User: The target is a plasmid stabilization protein from an unclassified Devosia.

Target sequence: MKVILTEPAEADLEDIADFIAQDNAARAESFVAEIIERCLSLGEAPERHVVYARVLHQDIRRCPYGAYLIFYAVEGDNVEITRVIHGARDYARIFFPEED

Starting nanobody, numbered sequentially: QVQLVESGGGLVQAGGSLRLSCAASGRTDGIGISGWFRQAPGKEREFVAVVFWEDGSTDYAHSVKGRFTISRDNAKNTVYLQMNSLKPEDTAVYYCAVNRALSGGRERAYWGQGTQVTVSS

The predicted pose of the binder on its target:
């Protein structure tokens, strides 16, 4: 299946890169490439990871990569990457913002 | 959408225990992750614990590991926080939160009004 990064997932990757680049710019680039490669691997057997949430006719699944979680769903003939987060560091900011 | 009501807070001596509950009502389909957060006076709100709704996996802030246990009862749409070996530094308003996934990869967070936990020395 074709793998597509959504705008939120692309923004997540940019935030991750910026965070790592504070200490190591080369590692920020290499790590984002690793996550992208992991995302592309989900085009093969996308149902193999645990369900995160069930929304109407669609299962949203999560795939671990180290301390990070990749969230995705099968949409038509595509695997759509919806979010990429660092677990303990990002729970509040990503899943539980204080906004209205 | 989703309404969250916390309960179980109160005053307790150091070394004691409390059990917080958070009942969700309204549009509760699509909950993927729920959590507890706390805010002490003059401090920023901090992460305490999360539980993933479908598989029950959990994660904790370092300061509460081994003392606090988060759990959920999907049939009752309720999240719990068992707090043991309480310390004065655990004093805070405790907030329950859920993240409800929406179609198209969107999501929305909902918060309760908070419940006060006070730990006396």
């Amino acid at each position: 299946m074709k793998v597509i990064l959504t705008e939120p997932a692309e923004a997540d990757l940019e935030d991750i890169a910026d965070f790592i680049a504070q200490d190591n710019a080369a590692r920020a680039e290499s790590f984002v490439a690793e996550i992208i490669e992991r995302c592309l691997s989900l085009g093969e057997a996308p149902e193999r990871h645990v369900v995160y949430a069930r929304v109407l006719h669609q299962d949203i699944r999560r795939c671990p990569y180290g301390a990070y979680l990749i969230f995705y769903a099968v949409e038509g003939d595509n695997v759509e990457i919806t979010r990429v987060i660092h677990g303990a560091r990002d729970y509040a900011r990503i899943f539980f913002p204080e906004e209205d | 959408q989703v309404q969250l009501v916390e309960s179980g807070g109160g005053l307790v001596q150091a070394g004691g225990s409390l059990r917080l509950s958070c009942a969700a009502s309204g549009r509760t389909d699509g909950i993927g992750i729920s959590g507890w957060f706390r805010q002490a006076p003059g401090k920023e709100r901090e992460f305490v614990a999360v539980v993933f709704w479908e598989d029950g996996s959990t994660d904790y802030a370092h300061s509460v590991k081994g003392r606090f246990t988060i759990s959920r009862d999907n049939a009752k749409n309720t999240v719990y926080l068992q707090m043991n070996s309480l310390k004065p530094e655990d004093t805070a308003v405790y907030y329950c939160a859920v993240n409800r996934a929406l179609s198209g990869g969107r999501e929305r967070a909902y918060w309760g009004q908070g419940t006060q936990v006070t730990v006396s020395s």

Reply: All structures and outcomes here are computed predictions of the binding interface, not measurements.

User: What does Ile31→Tyr do? This CDR1 residue only grazes the target's Tyr52 and Ala53.

Reply: It is predicted to destabilize the complex greatly, leaving no reliable pose. The ring may be too bulky here.

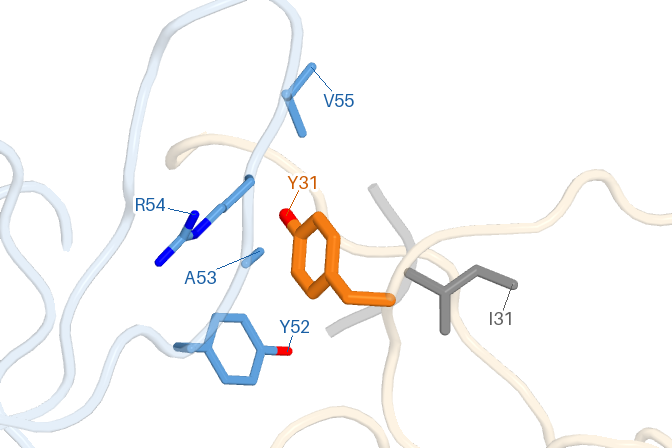
Ile31→Tyr near target Tyr52 and Ala53, with the old side chain gray, the new one orange and target residues blue. Each close-up shows one of several predicted models, with close polar atoms joined by dashes; the description keeps to bonds found in a majority of the models.

User: In CDR2, Phe52 contacts the target's Tyr52, Arg62, Leu69 and Tyr91, while Ser57 hydrogen-bonds to that arginine. What about Phe52→Val with Ser57→Arg?

Reply: The modelled interaction gets much weaker, and the pose is uncertain. Losing the ring or placing a positive charge beside target Arg62 could each be responsible.

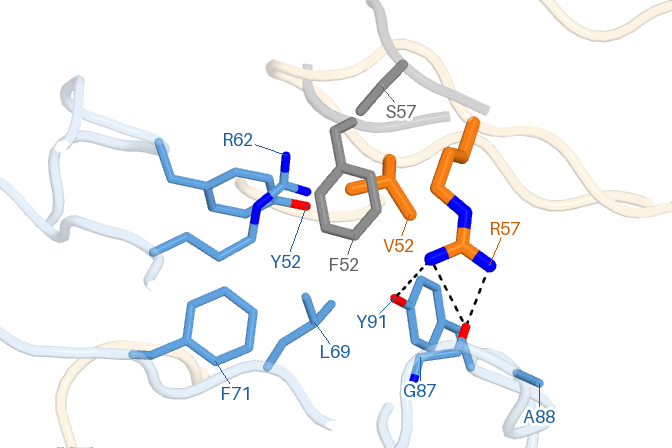
Phe52→Val and Ser57→Arg with target Tyr52, Arg62, Leu69 and Tyr91.

User: And Gly30→Ile with Asp59→Gly? Gly30 in CDR1 brushes target Ala53 and Arg54; Asp59 in CDR2 touches and hydrogen-bonds to target Tyr91.

Reply: Together they are predicted to destabilize the complex severely, with no dependable pose. Glycine cannot make that side-chain bond, though isoleucine might also strain CDR1.

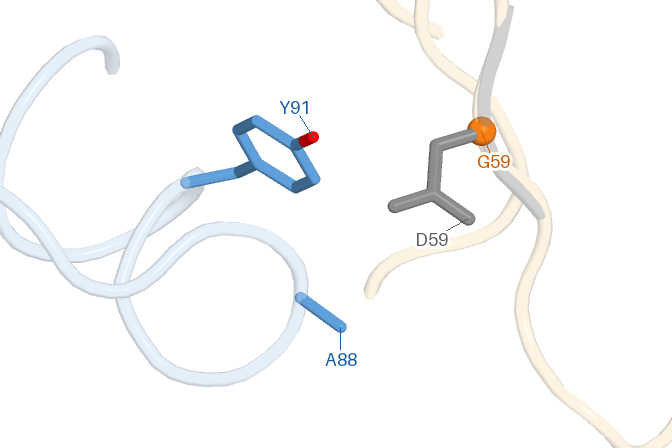
Asp59→Gly overlaid on the parent's pose, near target Ala88 and Tyr91.

User: Val50 in CDR2 rests against target Tyr91. How does Val50→Tyr fare?

Reply: The modelled interaction is essentially unchanged, so the parent sequence stays. The new ring still meets target Tyr91, and binder Phe47 gains target Ala88's helix neighbour Ala92. However, binder Ile33 and Phe47 lose Tyr91, and Asp59 loses its hydrogen bond, so gains and losses may cancel.

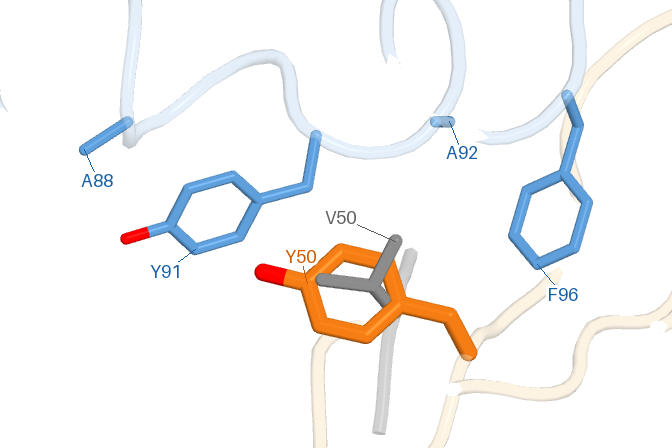
Val50→Tyr among target Ala88, Tyr91, Ala92 and Phe96.

User: What about Gly32→Ala in CDR1 with Ala101→Pro in CDR3? Both lightly touch target Tyr52 and Ala53, and Ala101 also skims Val55 and Ile60.

Reply: This candidate is predicted to stabilize the complex and becomes the parent sequence. Both new residues settle against target Tyr52, and the proline also meets Ala53. Binder Asn99 now hydrogen-bonds to that tyrosine instead of the target's Phe95 backbone. Snugger, stiffer loops could explain the gain, but neither change is tested alone.

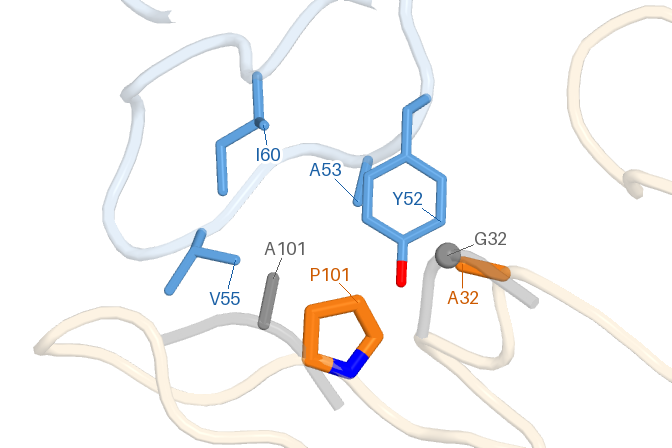
Gly32→Ala and Ala101→Pro beside target Tyr52, Ala53, Val55 and Ile60.

User: Arg108 in CDR3 forms a salt bridge with target Glu99. What happens with Arg108→Phe?

Reply: The modelled interaction weakens sharply, and no trustworthy pose emerges. Phenylalanine cannot pair with the target's acidic tail, which probably contributes.

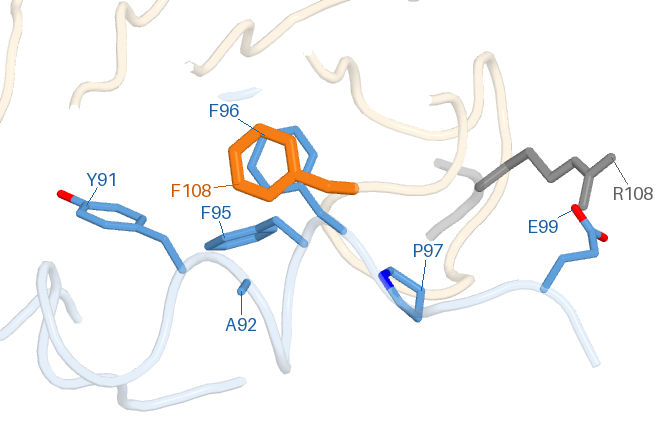
Arg108→Phe overlaid on the parent's pose, near target Phe96, Pro97 and Glu99.

User: Its neighbour Glu107 now hydrogen-bonds to target Tyr52 and touches Phe95. What does Glu107→Ser do?

Reply: The modelled interaction gets stronger, and the change is carried forward. Serine gives up the tyrosine bond but keeps target Phe95, while the binder's Gly105 backbone gains a hydrogen bond to target Arg83. A small, uncharged residue may let the loop settle better beside this hydrophobic patch.

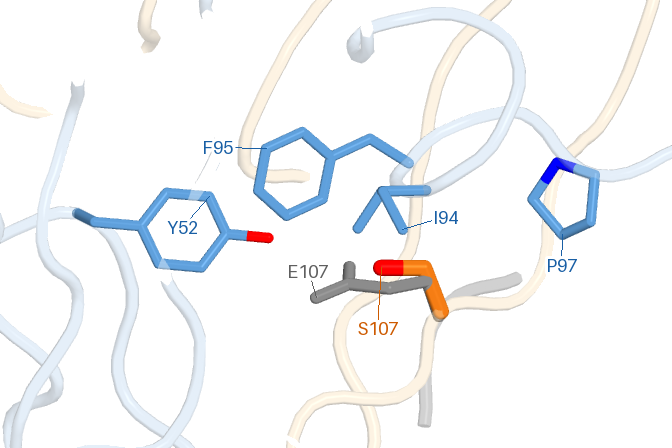
Glu107→Ser with target Tyr52, Ile94 and Phe95.

User: How about Ser107→Phe with Ala109→Ile? Ser107 lies against target Phe95, and Ala109, also in CDR3, against Phe96 and Pro97.

Reply: The pair is predicted to destabilize the complex heavily, and its placement is unreliable. Either larger side chain could crowd this stretch of the target.

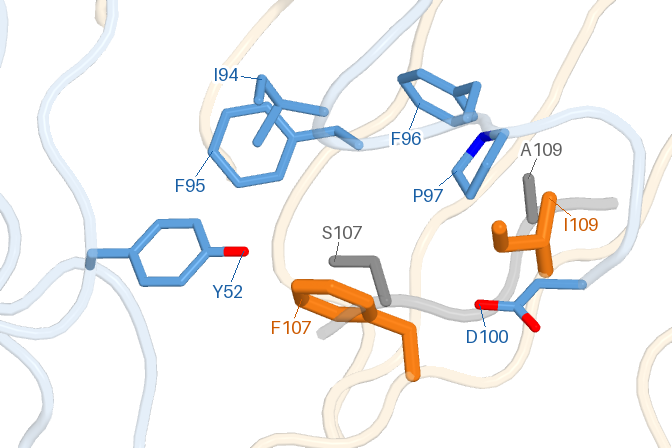
Ser107→Phe and Ala109→Ile near target Phe95, Phe96 and Pro97.

User: Binder Phe52 now contacts target Tyr52 and Arg62, and Gly105 has its backbone bond to target Arg83. What about Phe52→Thr with Gly105→Val?

Reply: The modelled interaction becomes far weaker. Threonine keeps only target Tyr52, while valine meets target Thr6, Pro8 and Thr82 but loses the Arg83 bond. Binder Phe47 also loses target Ala88 and Tyr91. The new contacts apparently fail to compensate.

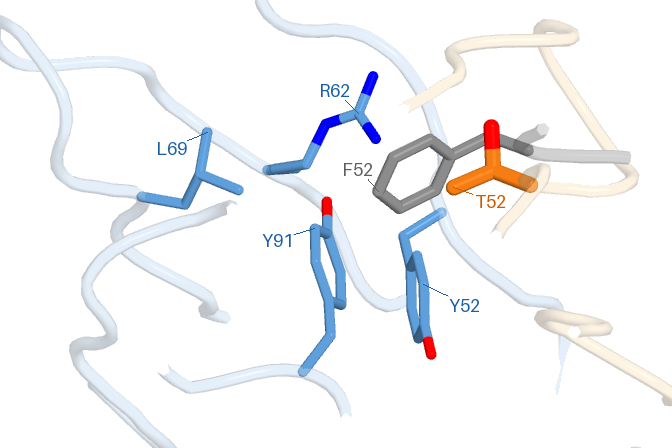
Phe52→Thr with target Tyr52, Arg62, Leu69 and Tyr91.

User: And Asp59→Gly with Ser107→Phe, where the aspartate hydrogen-bonds to target Tyr91 and the serine touches target Phe95?

Reply: A large destabilization of the complex is predicted, without a credible pose. A lost bond or crowding could explain it, but both changes appear only in pairs.

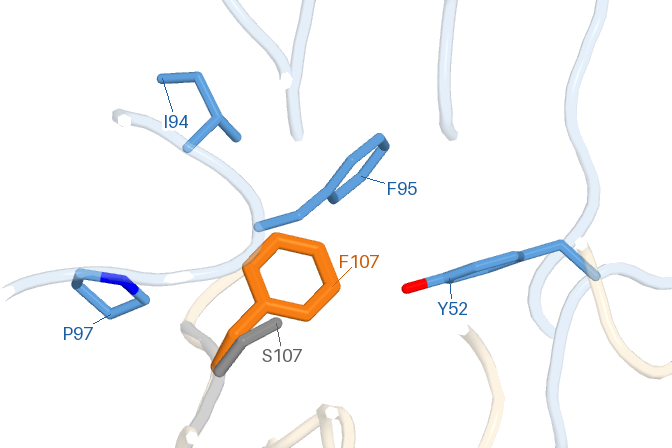
Ser107→Phe near target Tyr52, Ile94 and Phe95.

User: Ala32 sits against target Tyr52. Glu54 in CDR2 touches target Val51 and forms a salt bridge with Arg54. How do Ala32→Leu and Glu54→Gln fare?

Reply: The modelled interaction gets much weaker, with the pose left in doubt. Leucine may overfill a space that suits alanine, and glutamine lacks the charge for the salt bridge.

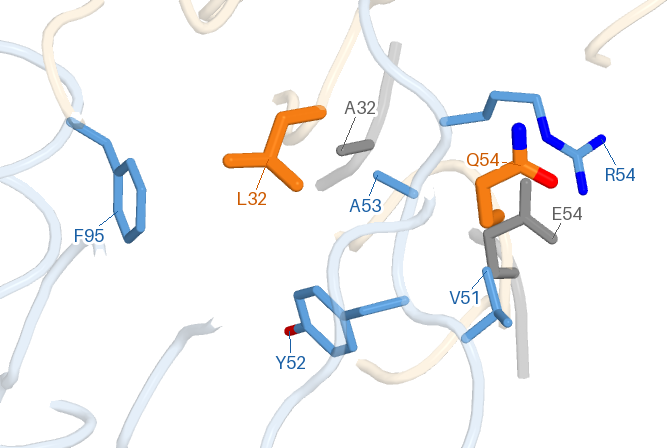
Ala32→Leu and Glu54→Gln beside target Val51, Tyr52 and Arg54.

User: What about Phe52→Leu with Ser57→Leu? Both original residues contact target Arg62, the serine through a hydrogen bond, and Phe52 also touches target Tyr52.

Reply: This candidate is predicted to destabilize the complex considerably. The leucines still reach those residues, but the bond to Arg62 disappears, as does binder Asp59's bond to target Tyr91. Nonpolar contact seems a poor substitute for those bonds.

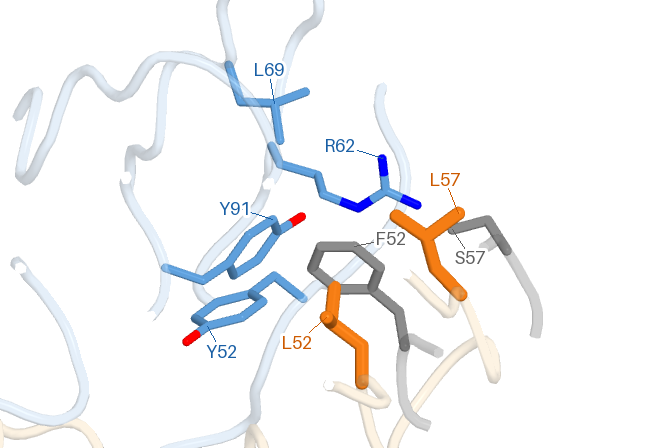
Phe52→Leu and Ser57→Leu with target Tyr52, Arg62 and Tyr91.

User: Ile33 in CDR1 nestles against target Tyr52, Phe95 and Phe96. What if Ile33→Leu accompanies Phe52→Trp, replacing the ring that touches target Tyr52 and Arg62?

Reply: The modelled interaction is far weaker. Tryptophan additionally reaches target Leu69, Phe71, Tyr91 and Phe95, while leucine trades target Tyr52 for Tyr91. Binder Glu54 loses its salt bridge, and Ser107 loses target Phe95. The bigger ring may displace its neighbours, so broader contact need not help.

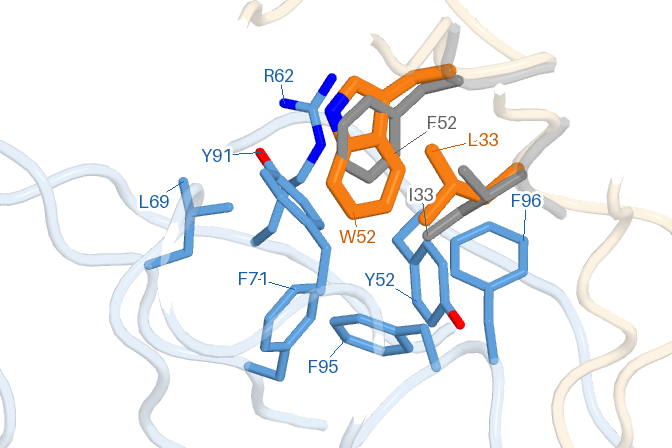
Ile33→Leu and Phe52→Trp among target Tyr52, Arg62, Tyr91 and Phe95.

User: Ser34 in CDR1 only just reaches target Phe96. What does Ser34→Asp do?

Reply: It is predicted to destabilize the complex drastically, and no convincing pose forms. Burying a charge near that hydrophobic ring is plausibly costly.

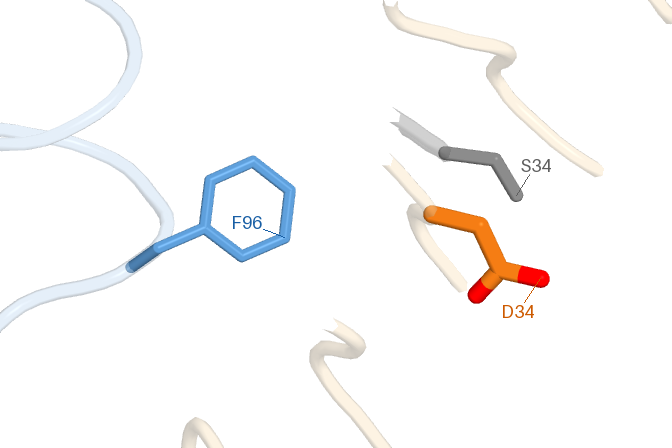
Ser34→Asp near target Phe96.

User: And Ser34→Thr, at that same slight contact, with Leu102→Val in CDR3, where leucine grazes target Val55?

Reply: The modelled interaction weakens greatly. Both contacts remain marginal and do little to explain this. Elsewhere, binder Val50 and Asn99 lose target Phe96, and Gly105 loses its bond to target Arg83, suggesting that the loops shift.

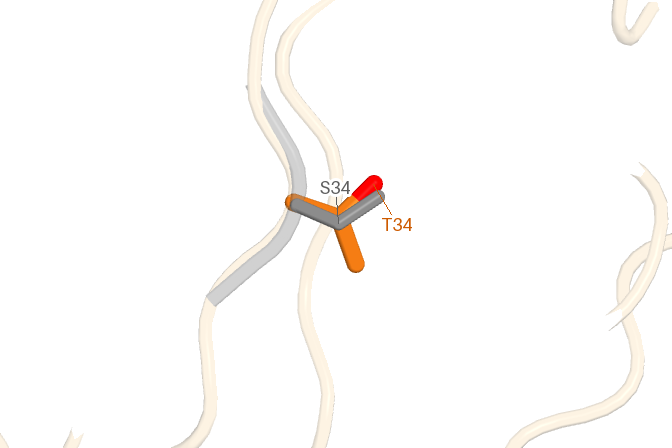
Ser34→Thr, with no target residue close enough to be drawn.

User: What about Ile33→Leu with Ser103→Pro? Ile33 contacts target Tyr52, Phe95 and Phe96, while Ser103 in CDR3 skims target Val55.

Reply: The pair is predicted to stabilize the complex, and both changes enter the parent sequence. Leucine keeps the same aromatic partners, and proline lies against target Val55 and Leu56. Added nonpolar contact and a stiffer loop may help, though neither change is isolated.

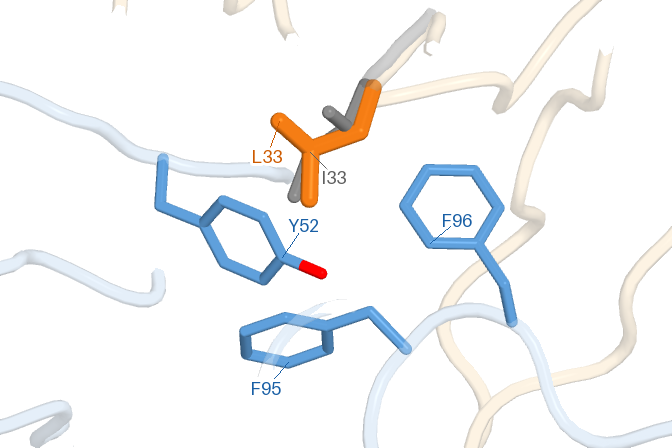
Ile33→Leu against target Tyr52, Phe95 and Phe96.

User: Ser57 hydrogen-bonds to target Arg62, and Ala97 at the base of CDR3 touches target Phe96. How do Ser57→Gly and Ala97→Phe fare?

Reply: The modelled interaction gets much weaker, with no reliable placement. Glycine removes the bonding hydroxyl, and the added ring may occupy space that target Phe96 needs.

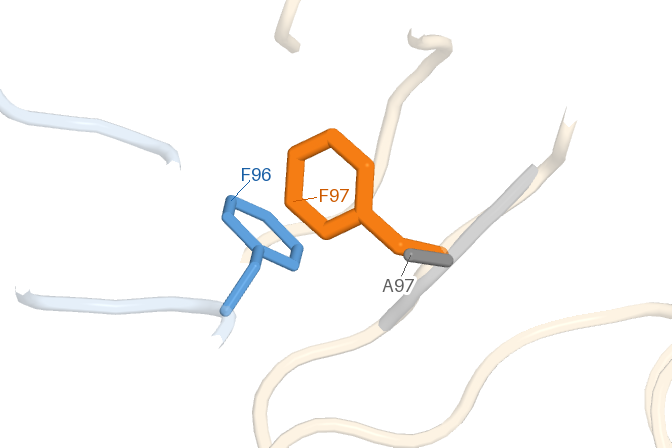
Ala97→Phe overlaid on the parent's pose, beside target Phe96.

User: What about Ala109→Phe alone, where alanine touches target Phe96 and Pro97?

Reply: This is predicted to destabilize the complex severely, leaving the pose uncertain. Together with the earlier isoleucine candidate, it suggests little room for bulk here.

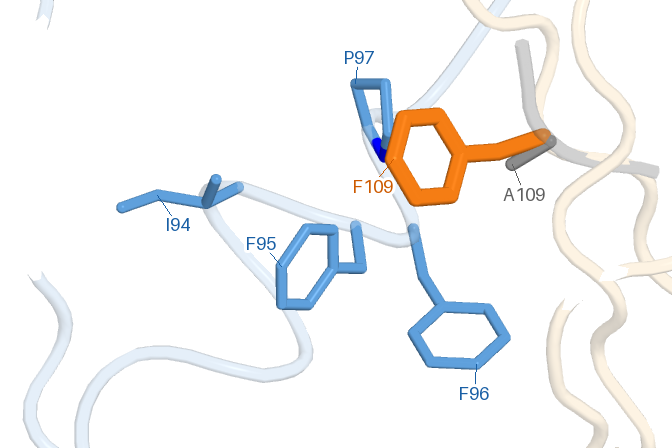
Ala109→Phe overlaid on the parent's pose, near target Phe95, Phe96 and Pro97.

User: Which design is best overall?

Reply: The one carrying Gly32→Ala, Ile33→Leu, Ala101→Pro, Ser103→Pro and Glu107→Ser. Its modelled interaction is far stronger than the starting nanobody's, and its interface is confidently predicted.

Final sequence: QVQLVESGGGLVQAGGSLRLSCAASGRTDGIALSGWFRQAPGKEREFVAVVFWEDGSTDYAHSVKGRFTISRDNAKNTVYLQMNSLKPEDTAVYYCAVNRPLPGGRSRAYWGQGTQVTVSS

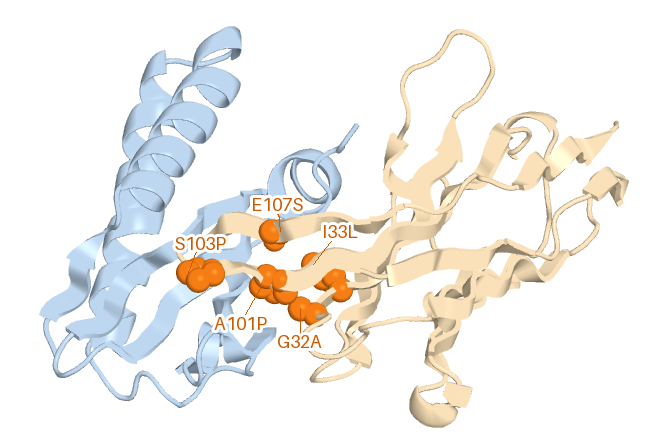
The whole final complex, with the target pale blue, the binder pale orange and changed side chains as orange spheres.

User: What does this target want from a binder?

Reply: The predictions favor a close, largely hydrophobic fit around the target's Tyr52, Tyr91, Phe95 and Phe96. On the binder, Leu33, Val50 and Phe52 supply this, along with framework Phe37, Phe47 and Trp111. Small residues suit binder positions 32, 97, 107 and 109, and prolines at 101 and 103 fit along the target's stretch from Tyr52 to Leu56.

Polar partners complete the favored interface: binder Asp55 and Ser57 for target Arg62, Asp59 for target Tyr91, Asn99 for target Tyr52, and the Gly105 backbone for target Arg83. Binder Arg45 pairs with target Glu98, and Arg108 also appears worth keeping.

The predictions argue against aromatic bulk at binder positions 31 and 109, and against a negative charge at 34. Every candidate replacing binder Phe52, Ser57 or Asp59 also fares much worse, though always with a second change, so the case for keeping each is less certain.